Mutating a minibinder against a yippee-like protein

The target is Protein yippee-like from Mesangiospermae, possibly a single domain of it.

Target sequence: MGRLFVLTLEGKIYSCKHCGTHLALSESIVSKSFHCRHGKAYLFSKVVNVTSGEIENRMMMTGMHTVADIFCVCCGSIVGWKYETAHEKSQKYKEGKSVLERFKISGPDGSHYWASHETHVAGSDADDV

Starting binder: QLRIDFDFEPAGNYNIDGLVKFLIFIEKKYGQKILIEIMKYYRKNDEDLKARFKEITGDDIEDYYKKQ

Predicted complex (target, then binder):
Amino acid sequence: MGRLFVLTLEGKIYSCKHCGTHLALSESIVSKSFHCRHGKAYLFSKVVNVTSGEIENRMMMTGMHTVADIFCVCCGSIVGWKYETAHEKSQKYKEGKSVLERFKISGPDGSHYWASHETHVAGSDADDV
Amino acid sequence: QLRIDFDFEPAGNYNIDGLVKFLIFIEKKYGQKILIEIMKYYRKNDEDLKARFKEITGDDIEDYYKKQ
Repeated sequence: MGRLFVLTLEGKIYSCKHCGTHLALSESIVSKSFHCRHGKAYLFSKVVNVTSGEIENRMMMTGMHTVADIFCVCCGSIVGWKYETAHEKSQKYKEGKSVLERFKISGPDGSHYWASHETHVAGSDADDV
Repeated sequence: QLRIDFDFEPAGNYNIDGLVKFLIFIEKKYGQKILIEIMKYYRKNDEDLKARFKEITGDDIEDYYKKQ
């Protein structure tokens, strides 16, 4: 019989958009300047409460990497990927770090990254929508 | 089969949405081999995309812009 172990974070928290599970702290953001197929993404030095898929080769805009998709442990939603290795020397700073896609997560004030016209007022929109 | 993704980290006021749409179009029309060649070109920061696009694909990039 297995049990789900979920860490509770304190501070400015990014959470799974679907179920609210804590995924990372703002202080762990390495870069807010990443972009993926679906829009903005943030590089984090540490992400919690995720499971990893299989490590696979993936050709990125910045060259070949090995990565694993990461999924929220509570709802199973894919939230981004973790870099295992980077082929290019200039990209090795990503190794061991994870990308969370901004539209898959809620910010510290409950903000969302939506493509819709709907506006949510749960706090300030502090994270560069 | 190789998965292709984007992890672009631009500096400044680059039109990222336009670039992502272009790369998705390339993937759909020309397939992964051509897409990878185009991505290598952008990574090298080469300024002559029109000539390189025609060399790689055989097509004129201006035809893409006509369909915008």

Every structure and every effect on binding described here comes from computation, not experiment.

1. Should the binder with Leu2 to Trp, Phe6 to Tyr, Glu9 to Ala and Leu19 to Met be considered a gain-of-binding variant? No, it is predicted to lose binding. Neither it nor the starting design settles convincingly on the target, so contacts cannot explain the loss. The starting design remains the incumbent, the best so far.

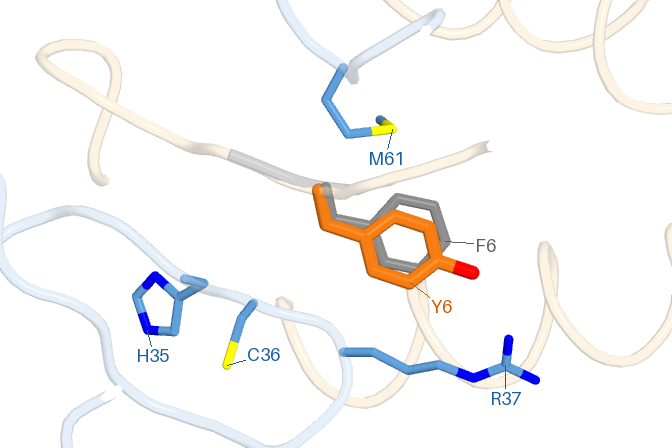
Phe6 to Tyr near target His35, Cys36, Arg37 and Met61, with old side chains gray, new ones orange and target residues blue. Dashes in these pictures mark polar contacts in a single prediction; the description keeps to bonds found in a majority of the models.

2. Would Phe8 to Glu be a step backward for this binder? No, it is a large predicted step forward. The binder now takes a well-defined position, with Glu8, in its N-terminal loop, lying against target Phe34, hydrogen-bonding to Tyr93 and forming a salt bridge with Lys94. Phenylalanine can make neither polar link, which probably explains the gain. This variant becomes the incumbent.

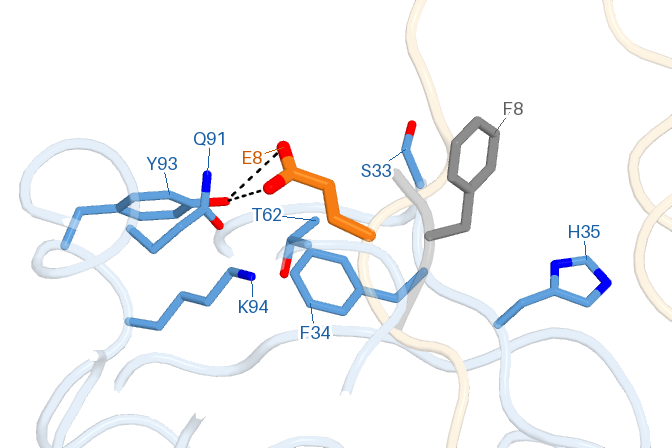
Phe8 to Glu with target Phe34, Tyr93 and Lys94.

3. Is the variant with Arg3 to Ser, Ile4 to Pro, Asp5 to Tyr and Tyr42 to Thr predicted to bind more strongly? No, it appears to bind far more weakly, with no reliable placement. In the incumbent, Arg3 forms salt bridges with target Glu56 and Asp69, and Asp5 with target Arg37 and Arg58. Neither replacement is charged, and proline may distort the backbone between them. Tyr42 only grazes target Met61.

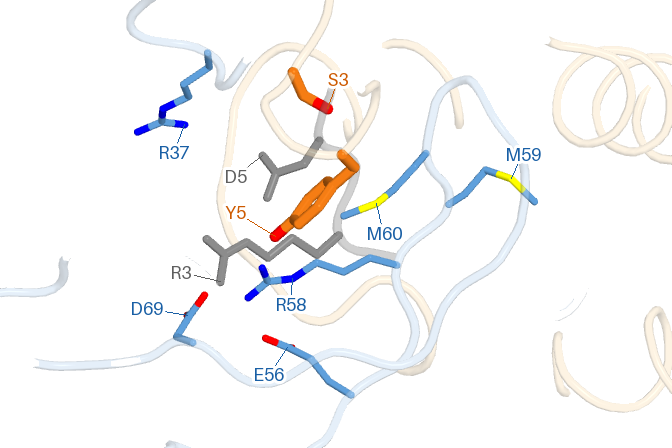
Asp5 to Tyr and Arg3 to Ser with target Arg37, Glu56, Arg58 and Asp69.

4. Assume Leu2 to Arg, Glu9 to Asp and Lys21 to Gln are introduced. Is binding predicted to drop? Yes, sharply, and the binder's position becomes uncertain. Leu2 rests against target Asn57, Met59 and Met64, a largely oily patch that may suit arginine poorly. Glu9 hydrogen-bonds to target His35, which the shorter aspartate might not reach, while Lys21 touches target His117.

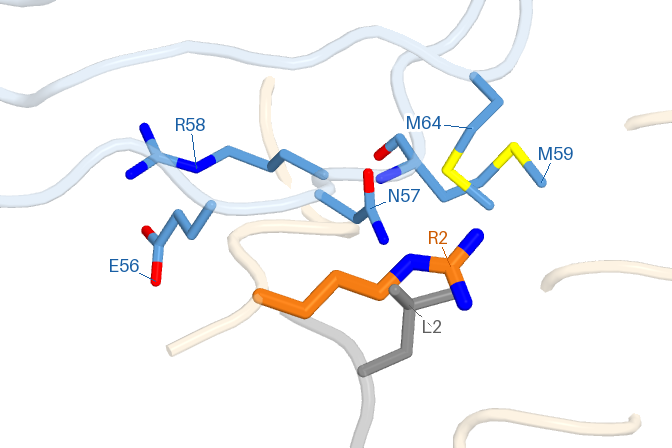
Leu2 to Arg, overlaid on the incumbent's pose, with target Asn57, Met59 and Met64.

5. Should I expect Glu9 to Tyr, Asp17 to His and Arg43 to Glu to leave binding intact, or change it? Change it, much for the worse, in a prediction that yields no clear complex. Glu9 and the first helix's Asp17 both hydrogen-bond to target His35, and the second helix's Arg43 to the backbone of target Met61. Glutamate cannot donate that last bond, though any of the mutations could be responsible.

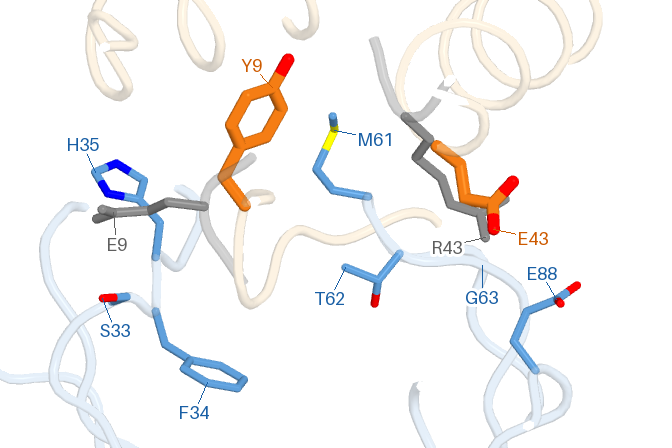
Glu9 to Tyr and Arg43 to Glu with target Ser33, His35, Met61 and Thr62.

6. Do Leu2 to Ser, Asp7 to Glu, Glu8 to Met and Lys21 to Glu make a gain-of-binding variant? No, the predicted loss is large, and docking becomes unreliable. Asp7 hydrogen-bonds to target Thr62 and Tyr83 and pairs with Lys94, a network that one extra carbon could upset. Methionine also removes the charge that Glu8 offers the same lysine.

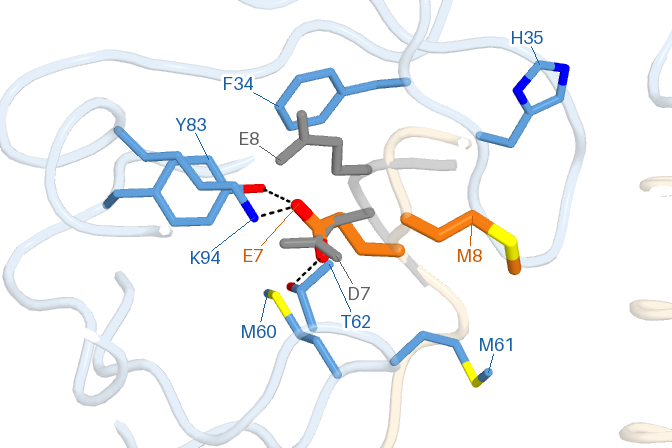
Asp7 to Glu and Glu8 to Met with target Phe34, Thr62, Tyr83 and Lys94.

7. Would Arg3 to Glu, Glu9 to Ser and Lys21 to His be a step backward? Yes, predicted binding worsens greatly, leaving no trustworthy arrangement. Reversing the charge at position 3 could turn attraction to target Glu56 and Asp69 into repulsion, despite nearby target Arg58. Serine may also be too short to keep Glu9's bond to target His35.

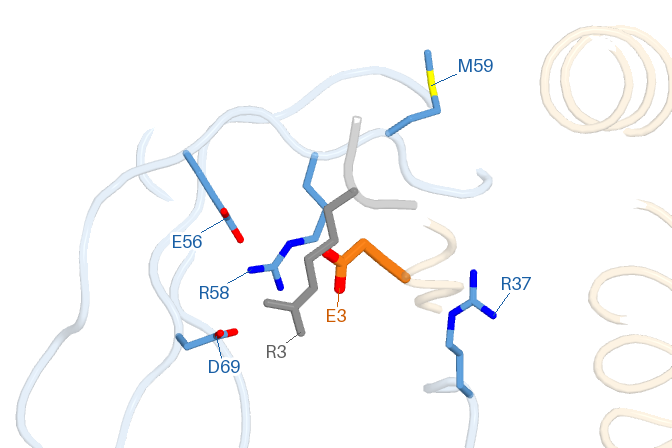
Arg3 to Glu, overlaid on the incumbent's pose, with target Glu56, Arg58 and Asp69.

8. Is the variant with Asp7 to Asn, Val20 to Leu, Lys21 to Glu and Arg43 to Ile predicted to bind more strongly? No, far more weakly, and it finds no definite position. Asparagine keeps Asp7's size but lacks the charge for target Lys94, and isoleucine cannot copy Arg43's side-chain hydrogen bond. The contacts of Val20 with target His35 and Lys21 with target His117 are also at stake, so no single cause stands out.

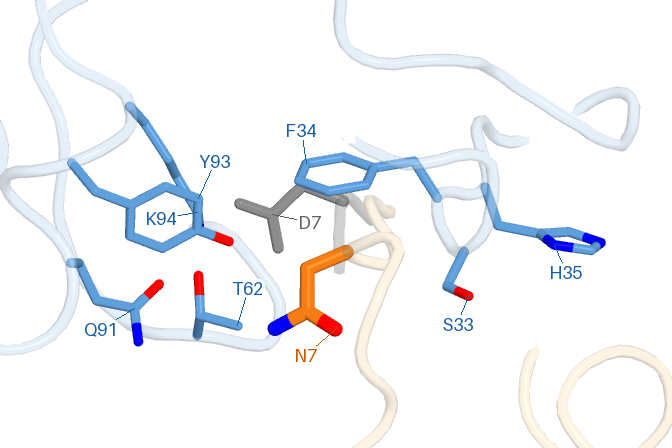
Asp7 to Asn, overlaid on the incumbent's pose, with target Phe34, Thr62 and Lys94.

9. Assume Asp5 to Tyr is introduced alone. Is binding predicted to drop? Yes, steeply, and the binder no longer docks convincingly. Asp5 sits in the loop, pairing its backbone with target Met59 and Met61 and its charge with target Arg37 and Arg58. Tyrosine cannot form those salt bridges, which suggests that this particular incumbent depends on them.

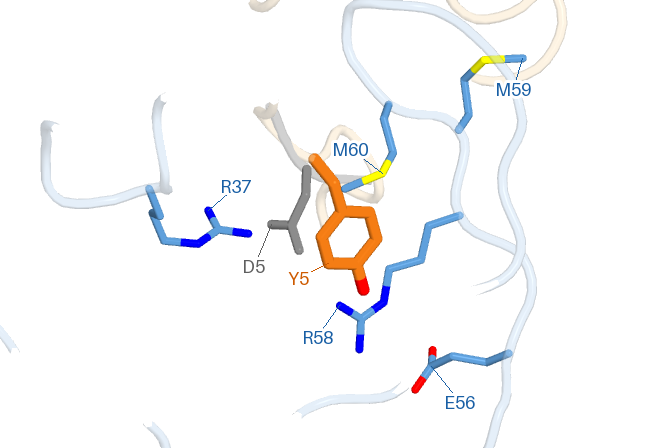
Asp5 to Tyr with target Arg37, Arg58, Met59 and Met60.

10. Should I expect Leu2 to Met, Asp7 to Asn, Glu27 to Leu and Arg43 to Ile to leave binding intact, or change it? Change it, with a large predicted loss and no dependable placement. The mutations at 7 and 43 recur from variant 8, making them plausible suspects. Leucine additionally removes the charge with which Glu27, in the first helix, engages target Arg37.

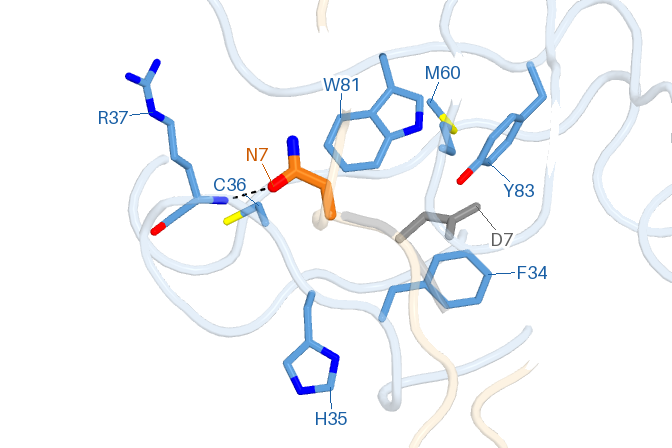
Asp7 to Asn with target Phe34, His35, Met60 and Tyr83.

11. Should Phe6 to Tyr, Glu8 to Arg, Lys21 to Arg and Glu27 to Asp count as a gain-of-binding variant? No, it is computed to lose heavily, and its position is unresolved. Three mutations are conservative, including the one at Phe6, which leans on target Arg37. The likeliest cause is Arg8, which brings a positive charge to the site where glutamate pairs with target Lys94.

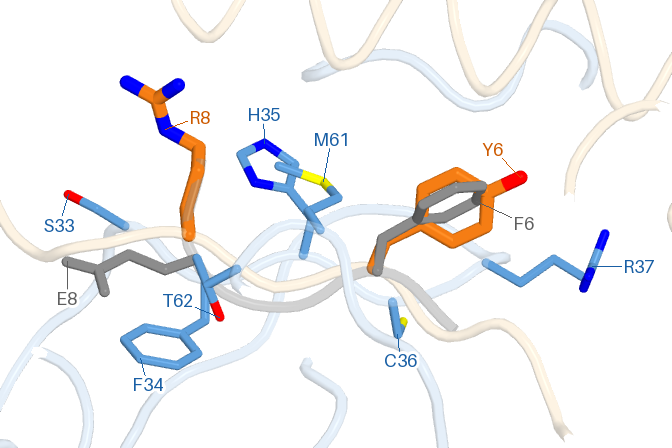
Glu8 to Arg and Phe6 to Tyr with target Phe34, His35, Arg37 and Met61.

12. Would Ile4 to Met, Asp5 to His, Glu8 to Thr and Glu27 to Lys be a step backward? Yes, a long one, with no credible complex predicted. Three acidic side chains that engage target Arg37, Arg58 and Lys94 disappear together, which may be too much to absorb. Ile4 bonds to target Arg37 through its backbone, so its side chain may matter less.

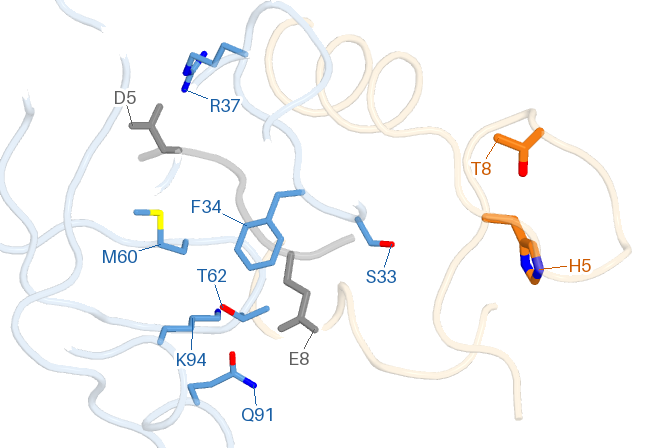
Asp5 to His and Glu8 to Thr, overlaid on the incumbent's pose, with target Phe34, Arg37 and Lys94.

13. Is the variant with Leu2 to Phe, Ile4 to Val, Asp7 to Ser and Glu9 to Lys predicted to bind more strongly? No, it appears much weaker and lacks a settled position. The first two mutations stay hydrophobic. Serine, however, probably cannot span Asp7's links to target Thr62, Tyr83 and Lys94, and lysine reverses the charge beside target His35.

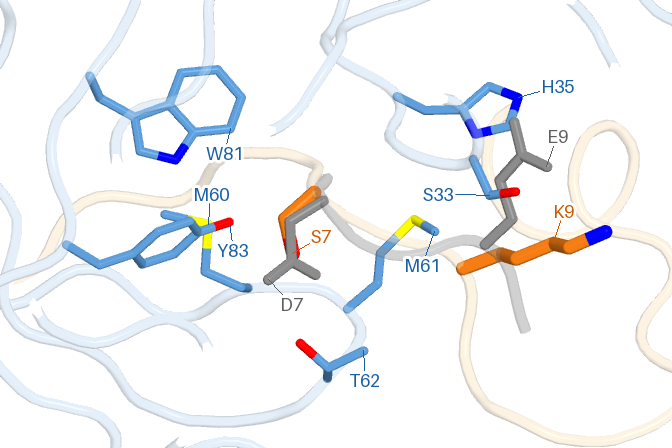
Asp7 to Ser and Glu9 to Lys with target Ser33, His35, Thr62 and Tyr83.

14. Assume Asp5 to Tyr, Phe6 to Tyr and Val20 to Met are introduced. Is binding predicted to drop? No, it is predicted to rise. Tyr5 gives up both salt bridges but keeps the backbone pairing and the packing against target Arg58 and Met60. Tyr6 touches target His35, Cys36 and Met61 as well as Arg37, while Met20 contacts target Met61 where valine met His35. Binder Ile4 also gains target Met59 and Met61, although Arg3 loses its bridge to target Glu56. Since Tyr5 alone fared badly, the added packing around target Met61 plausibly compensates. This is the new incumbent.

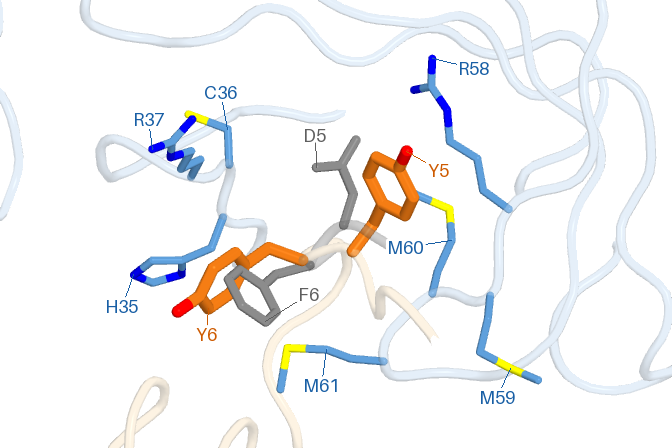
Asp5 to Tyr and Phe6 to Tyr with target His35, Cys36, Arg37, Arg58, Met60 and Met61.

15. Should I expect Glu9 to Gln, Phe22 to Leu, Glu27 to Gln and Tyr42 to Leu to leave binding intact, or change it? Change it, for the better, the prediction says. Gln9 keeps glutamate's backbone pairing with target Ser33 and its hydrogen bond to His35, so charge seems dispensable here. Positions 22 and 27 have no lasting target contact before or after, and position 42 loses a faint one with target Thr62. Binder Arg43 gains a bond to target Thr62's backbone and contact with Gln91, but the contacts do not reveal which mutation helps. All four are carried forward.

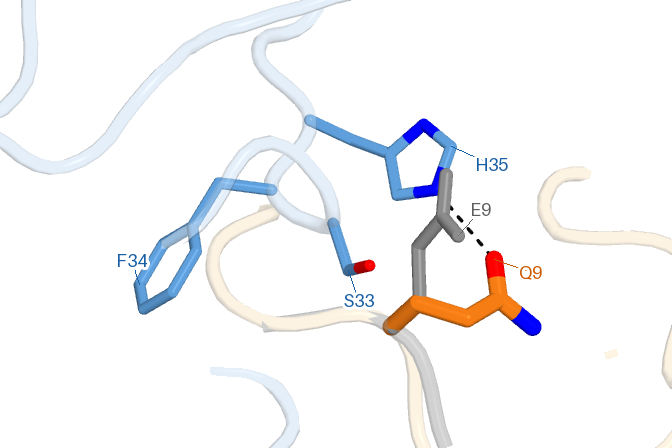
Glu9 to Gln with target Ser33, Phe34 and His35.

16. Do Tyr6 to Leu, Leu35 to Ile, Met39 to Asn and Arg43 to Gln make a gain-of-binding variant? No, predicted binding falls sharply, and the complex becomes uncertain. Leucine replaces the ring that spans four target residues. In the second helix, Leu35 covers target Met59, and Met39 covers both Met59 and Met61. Polar asparagine probably suits that surface poorly, and glutamine may fall short of Arg43's contacts.

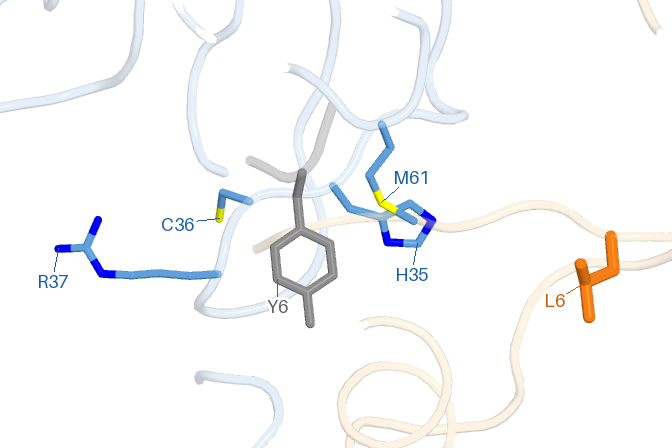
Tyr6 to Leu, overlaid on the incumbent's pose, with target His35, Cys36, Arg37 and Met61.

The best design is variant 15, which includes the mutations of variants 2 and 14. It has a confidently modelled interface and is predicted to bind far better than the start.

Final binder: QLRIYYDEQPAGNYNIDGLMKLLIFIQKKYGQKILIEIMKYLRKNDEDLKARFKEITGDDIEDYYKKQ

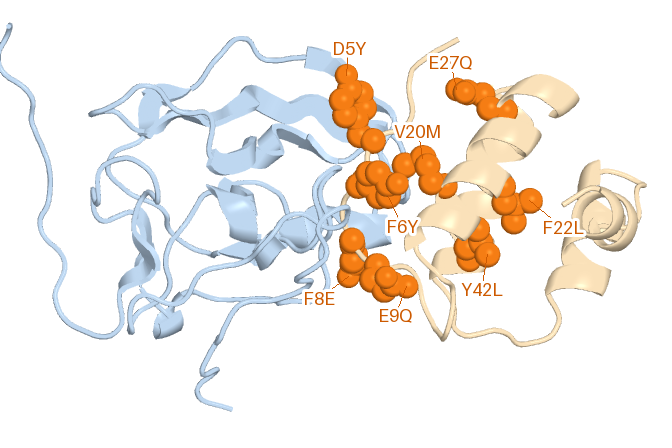
The final complex, with the target pale blue, the binder pale orange and side chains that differ from the start as orange spheres.

The predictions favor a binder loop that pairs its backbone with target Ser33, His35, Met59 and Met61 and presents acidic side chains at positions 7 and 8 to target Lys94. Glu8 has the clearest support, being the only gain from a single mutation. They also favor tyrosines at 5 and 6 when combined with Met20, and glutamine or glutamate at 9 to reach target His35.

In the model, hydrophobic binder residues surround two target methionines: Leu2, Leu35, Ile36 and Met39 at Met59, and Ile4, Ile16, Leu19, Met20, Leu23 and Met39 at Met61. Binder Arg43 adds a hydrogen bond to the backbone of target Thr62.

The predictions argue against replacing Asp7 or Glu8, putting polar residues at 2 or 39, swapping out Arg3 or Arg43, and introducing Tyr5 alone. Only the last is tested in isolation; the other warnings are inferred from grouped mutations.